# Fitting a minibinder to the enamine deaminase RidA

How can a small helical protein grip both an oily loop and a charged helix? This site on RidA, an actinomycete enamine deaminase of the YjgF/YER057c/UK114 family, poses that problem by setting a proline-rich stretch beside a surface of arginines and exposed backbone.

Target sequence: MMEPEPRPLPPEELPPNPMLPTPHTLINPPELGPPVGFSHAVVTAPGTLVHLAGQIGSGADGRVAAAGLTDQFDLALANVVTAVRAAGAAPEHLVSLTVYTTDVPGYRVAAGELGRVYRRHLGRHYPAMALFGVTDLYDPEALVELVGLAVIPD

Starting 81-residue minibinder: GVKEAVERMAEILADPELSDEEKRERAREVAEEIERELEEAEPSEEVNRGPLIVDMAFSYIEWMPPEVAREYLLEILKEYF

Predicted starting complex, target first:
């Protein structure tokens, strides 16, 4: 932690963004098998669509700010949460989240760790999700890009 | 540890004296306890695999009928232990 100007600040002003229950309906028929890390379908409450641009593991300067997949995933999720909140939504309003990565084998190997990172941002709210391997992402340093959709209930 | 927690969850899901809701709630409590233990534990091979196993268990408990969830948990025991 950089100490730019101040003295230590009390921890009780923590910036928690506790997950509330989603207002949407998650649909996971048993015949499709257990949905680990996603939902098979989401039925939205009536509401307003929020379309999110792809988010990579970038900092405020727009540059990729981490070298590894897990840290980039962490930052990309943080950026998704920032964007959804700026639109007047909350993370529990996410109904779709698509993962694009240049490193599917690394993603598989890190699945447990990526799950922990996911839970720090979205808890156990699992929207409809897919993971795709791509040859490249637009930023050549990006290993992962997340594309989300939310619905703010009426 | 993780193996014992998976065994306990499977036992709960097979308990004929519990309703489906009671099975789900008690199995979830076991999953939550082992998750907390893994967050406090020092790294090891078992601790590194545990978070994935716990994620699978939460999904099985939440979304599968108890008898199906039990079958999936038993497969975890075969595959990982």
């Amino acid at each position: 932690m950089m100490e730019p100007e101040p003295r230590p600040l009390p921890p009780e002003e923590l910036p928690p963004n506790p997950m509330l229950p989603t207002p949407h309906t998650l649909i996971n028929p048993p015949e499709l098998g257990p949905p680990v890390g996603f939902s098979h379908a989401v039925v939205t409450a009536p509401g307003t669509l929020v379309h999110l641009a792809g988010q990579i593991g970038s900092g405020a300067d727009g540059r990729v700010a981490a070298a590894g997949l897990t840290d980039q995933f962490d930052l990309a999720l943080a950026n998704v949460v920032t964007a959804v909140r700026a639109a007047g939504a909350a993370p529990e309003h996410l109904v779709s989240l698509t993962v694009y990565t240049t490193d599917v084998p690394g993603y598989r190997v890190a699945a447990g760790e990526l799950g922990r990172v996911y839970r720090r941002h979205l808890g156990r709210h699992y929207p409809a999700m897919a993971l795709f391997g791509v040859t490249d992402l637009y930023d050549p340093e990006a290993l992962v890009e997340l594309v989300g959709l939310a619905v703010i209930p009426d | 540890g993780v193996k014992e927690a998976v065994e306990r969850m499977a036992e709960i899901l097979a308990d004929p004296e519990l309703s489906d809701e009671e099975k789900r709630e008690r199995a979830r409590e076991v999953a939550e306890e082992i998750e907390r233990e893994l967050e406090e534990a020092e790294p090891s091979e078992e601790v590194n695999r545990g978070p994935l196993i716990v994620d699978m268990a939460f999904s099985y408990i939440e979304w599968m009928p108890p008898e199906v969830a039990r079958e999936y948990l038993l497969e975890i025991l075969k595959e990982y232990f």

Every structure and binding outcome described here is computed, not measured. Each variant carries one or two swaps in the binder and is compared with the incumbent, the best design so far.

## The binder's loop and central helix

The first variant combines L38A and M64Y. Binder L38, in helix 2, makes no lasting target contact, while M64, in the loop after helix 3, lies against target P30, G33 and P34. Once these swaps are made, the predicted interaction is undermined. A38 stays out of contact, and Y64 keeps both prolines but misses G33. Binder P51 also loses target R116, and binder P65 loses target P30. A rigid ring may follow this loop less well than flexible methionine, though L38A could share the blame.

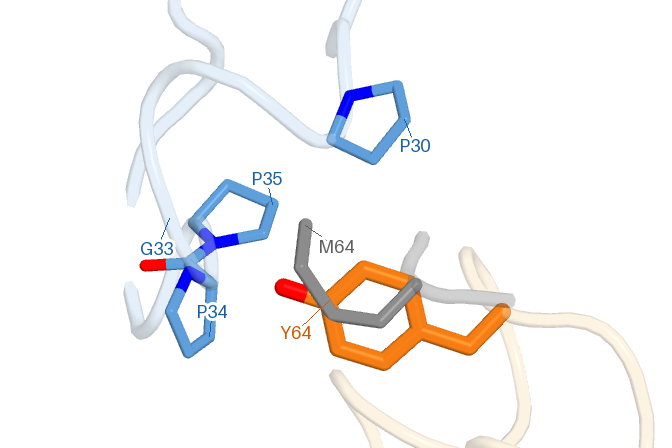
M64Y beside target P30, G33, P34 and P35, with the old side chain gray, the new one orange and target residues blue. Each close-up shows one of several predicted models, with close polar atoms joined by dashes; the discussion ignores those that don't recur across predictions.

Next, L38H accompanies F58T, which replaces a helix 3 ring resting against target R124. Against the incumbent, this variant loses on predicted affinity. H38 gains a backbone hydrogen bond with target R116, and T58 still touches R124. Threonine offers arginine less surface and suits a helix less well, but neither swap is tested alone.

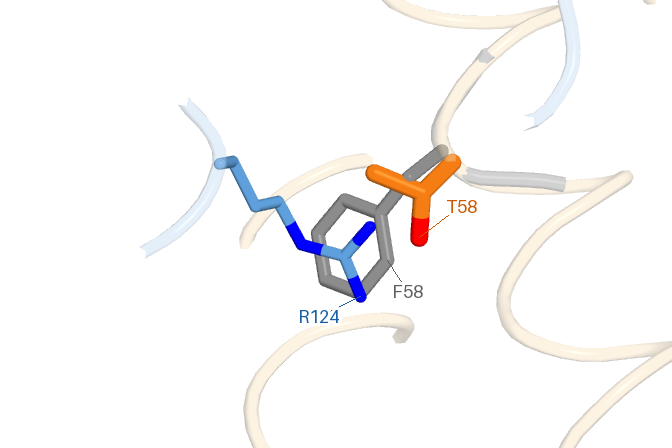
F58T beside target R124.

M64N puts a short amide in place of the methionine spanning target P30, G33 and P34. Think of it as a large downgrade to predicted binding. No reliable bound arrangement emerges, plausibly because a polar group is a poor partner for nonpolar proline rings.

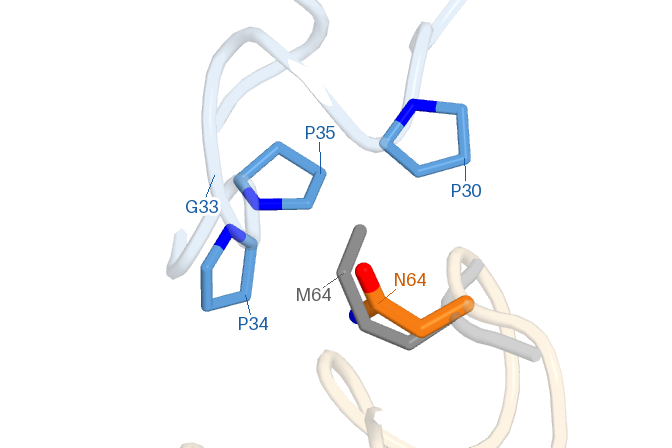
M64N, laid onto the earlier design's pose, with target P30, G33, P34 and P35.

## Where helix 3 meets the target

L52H and D55R arrive together. Binder L52 only grazes target A111 and G112, whereas D55 forms salt bridges with target R119 and R124. With both swaps introduced, the design is predicted to be a much weaker binder, and its placement becomes uncertain. Repulsion between R55 and those arginines is a likely cause, although the histidine may contribute.

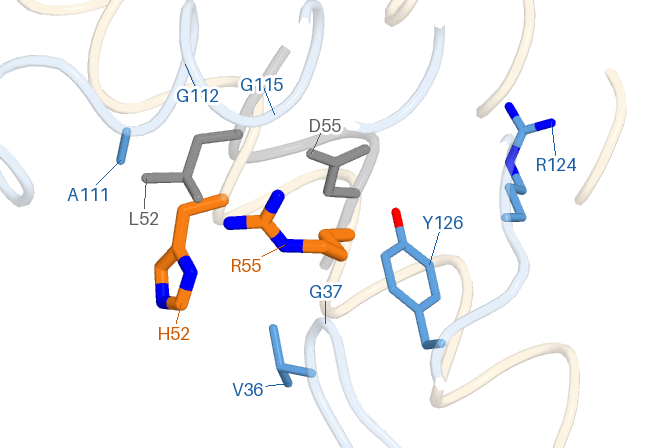
D55R and L52H among target V36, G37, A111, G112, G115, R124 and Y126.

The following variant pairs P51Q with E75D. Binder P51, in helix 3, contacts target G112 and R116, while E75, in helix 4, has no steady partner on the target. Once this pair is in place, the modelled interaction is strengthened, and the variant becomes the incumbent. Q51 retains G112, and D75 remains out of contact. Nearby, binder N48 gains a hydrogen bond to the G112 backbone, and L52 settles against target A111. Proline lacks the amide hydrogen that helices use, so replacing it may let this segment seat better, though the swaps cannot be credited separately.

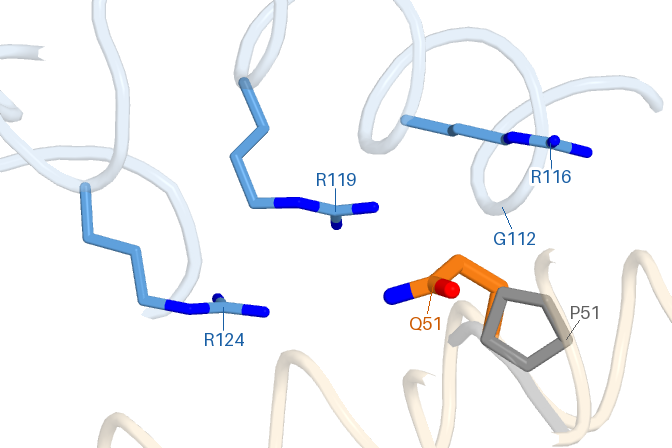
P51Q with target G112, R116, R119 and R124.

N48G removes a helix 3 side chain from a position that hydrogen-bonds to the backbone of target V109, G112 and E113 and touches A110. Against the new incumbent, the variant loses on computed affinity. G48 merely brushes G112, and binder L52 loses target A111. The asparagine amide probably anchors this end of the helix.

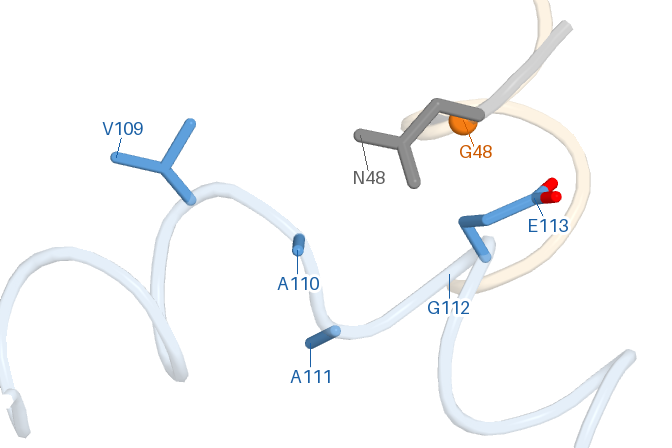
N48G beside target V109, A110, A111, G112 and E113.

Farther along helix 3, Y60R replaces a tyrosine lying against target P34. It amounts to a large downgrade in expected binding, leaving no dependable model of the complex. Aromatic faces stack well on proline, and a flexible, charged arginine probably cannot supply that fit.

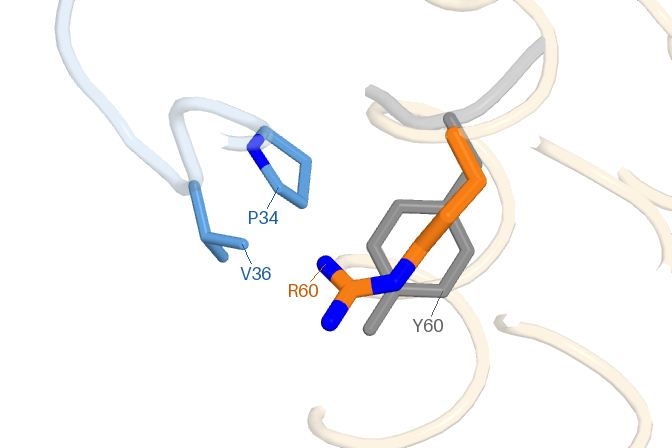
Y60R near target P34 and V36.

N48D keeps the shape of the asparagine that bonds to the target's V109, G112 and E113 backbone, but makes it an acid. The design becomes a weaker binder in the prediction. D48 touches G112 and E113 and forms a salt bridge with target R116, yet the backbone hydrogen bonds disappear, and binder Q51 loses G112. Aspartate's side chain cannot donate hydrogen bonds, and its charge sits near that of E113. The new salt bridge apparently does not cover these costs.

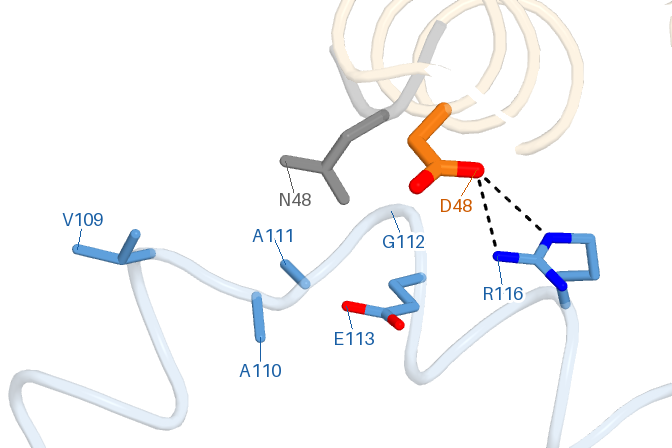
N48D with target V109, A110, A111, G112, E113 and R116.

The same swap of the backbone-binding N48 now joins S59F. Binder S59, in helix 3, hydrogen-bonds to the backbone of target P35 and touches V36. Together the swaps severely undermine the predicted interaction, and the binder has no trustworthy placement. Since N48D alone costs less, phenylalanine probably adds crowding at the target loop.

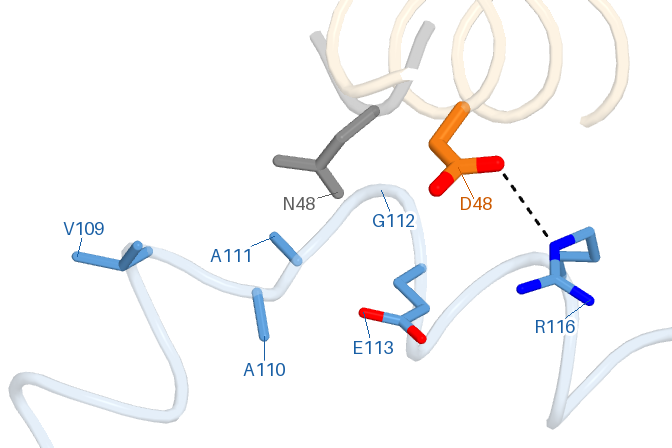
N48D, from the variant also carrying S59F, with target V109, A110, A111, G112, E113 and R116.

D55A is combined with W63Q. In this incumbent, binder D55 only skims target V36, G112, G115 and R119, while W63, in helix 3, covers target L26, N28 and P35. The variant loses heavily on predicted affinity, and its docking is unresolved. Giving up tryptophan's broad surface is a plausible cause, but removing an acid near arginine may also matter.

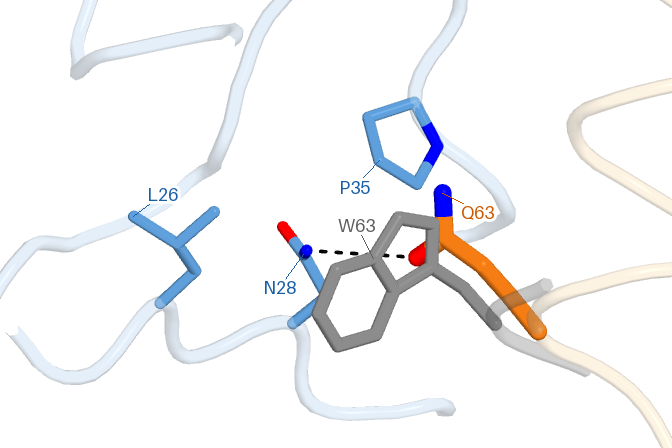
W63Q beside target L26, N28 and P35.

## The proline-rich loop and the binder's supporting positions

S59A deletes the hydroxyl from the serine that bonds to target P35 and touches V36. Think of it as an upgrade to predicted binding, and the variant takes over as incumbent. A59 gives up the hydrogen bond and nestles against both P35 and V36. A small, nonpolar, helix-favoring residue seems to suit this spot better than a hydroxyl that must shed water to bind.

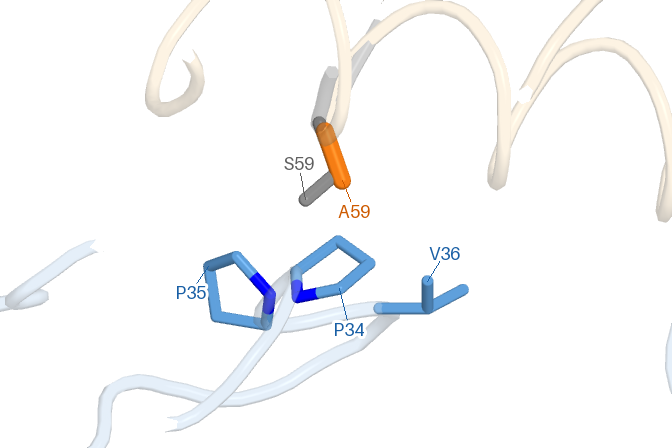
S59A beside target P34, P35 and V36.

I34L and V47A change binder residues in helices 2 and 3, neither in regular contact with the target. Once they are introduced, the design is predicted to bind more tightly, so both are carried forward. Neither new residue gains a steady contact, and binder L52 loses target A111, so contacts do not explain the gain. Replacing β-branched side chains may favor the binder's helices.

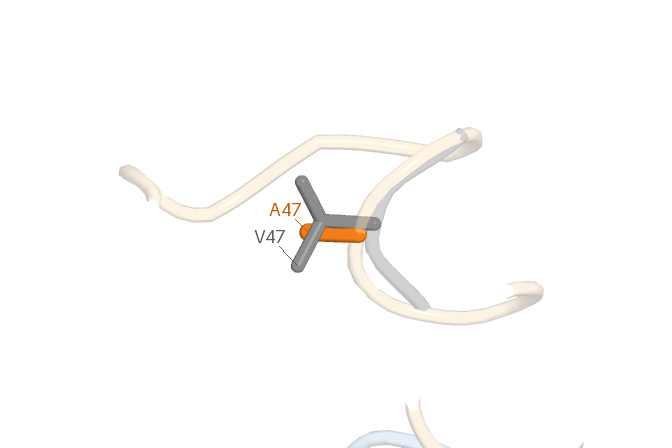
V47A, with no target residue close enough to be drawn.

A59L enlarges the alanine tucked against target P35 and V36. With this swap made, the modelled interaction is badly undermined, and no convincing complex forms. Leucine is also nonpolar, so size is the likely problem, consistent with the variant containing S59F.

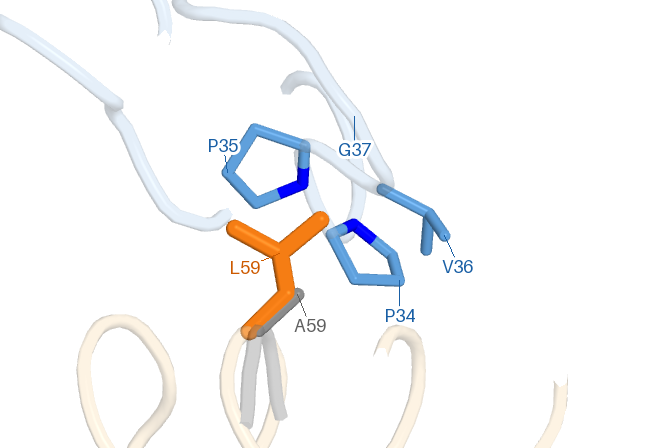
A59L, laid onto the earlier design's pose, with target P34, P35, V36 and G37.

A59L is then paired with W63Q, altering both the alanine at target P35 and V36 and the tryptophan over L26, N28 and P35. Against the incumbent, this variant falls far behind on predicted affinity, again without a credible placement. A smaller residue at 63 does not rescue the leucine, and because A59L alone is so costly, little can be learned about W63Q itself.

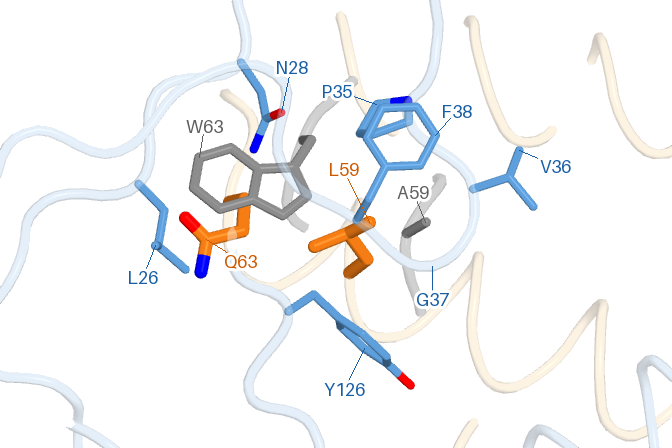
A59L and W63Q among target L26, N28, P35, V36, G37, F38 and Y126.

M64S shortens the methionine that reaches target P30, G33 and P34. It is a downgrade to computed binding. S64 makes only glancing contact with P34, while binder A59 loses target P35 and binder P65 loses P30. Methionine's mix of length, flexibility and nonpolar surface seems to matter, since tyrosine, asparagine and serine each lack part of it. The contacts do not explain why serine costs less than asparagine.

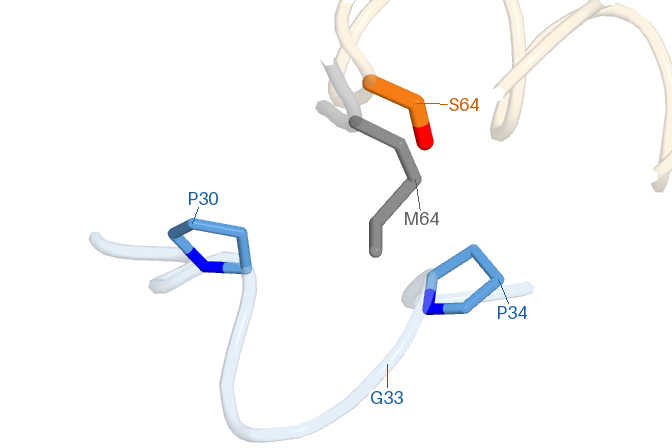
M64S with target P30, G33 and P34.

Y72V replaces a helix 4 tyrosine that leans on target P34. Once valine is introduced, the design is expected to be a much weaker binder. V72 has no lasting target contact, and binder M64 loses G33. Valine is probably too short to reach the proline or support the neighboring contacts.

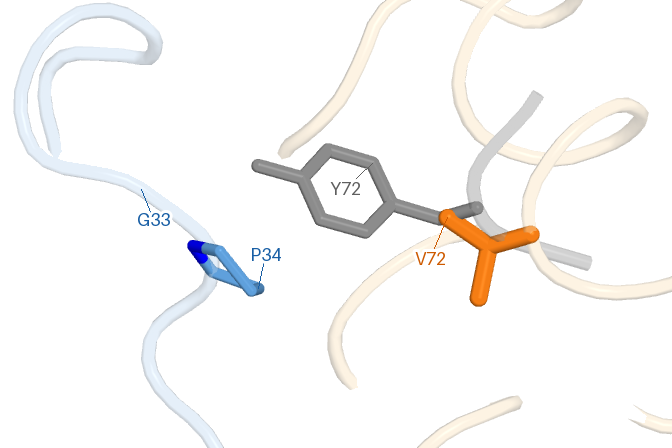
Y72V near target G33 and P34.

## The assembled interface

The best design carries I34L, V47A, P51Q, S59A and E75D, and is predicted to bind far better than the start, with a confidently modelled interface.

Final sequence: GVKEAVERMAEILADPELSDEEKRERAREVAEELERELEEAEPSEEANRGQLIVDMAFAYIEWMPPEVAREYLLDILKEYF

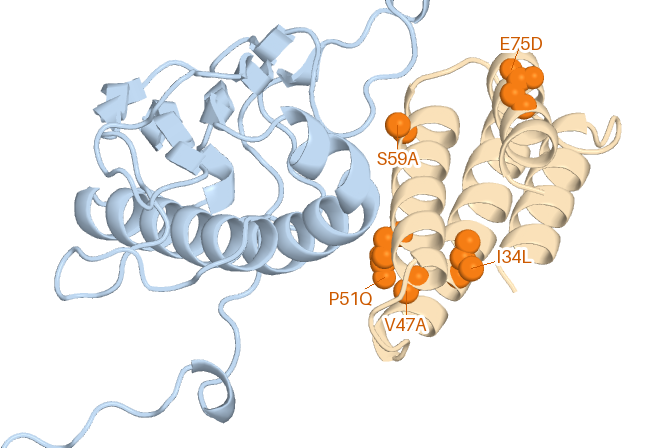
The final complex, with the target pale blue, the binder pale orange and side chains that differ from the start as orange spheres.

At the target's proline-rich loop, the predictions favor close nonpolar contact: binder tyrosines at 60 and 72 against target P34, methionine at 64 across P30, G33 and P34, and a small alanine at 59 against P35 and V36. Binder W63, M56 and P65 complete this surface, though none is tested alone.

At the target's helix, they favor a neutral hydrogen-bond donor, binder N48, facing the backbone of V109, G112 and E113. In the final model, binder Q51 hydrogen-bonds to target R119, binder E35 and D55 form salt bridges with R119 and R124, and binder F58 rests against R124.

The predictions argue against bulk at binder position 59, short polar residues at 64, glycine or an acid at 48, and giving up the rings at 60 and 72. More tentatively, they also disfavor a positive charge at 55, facing the target's arginines.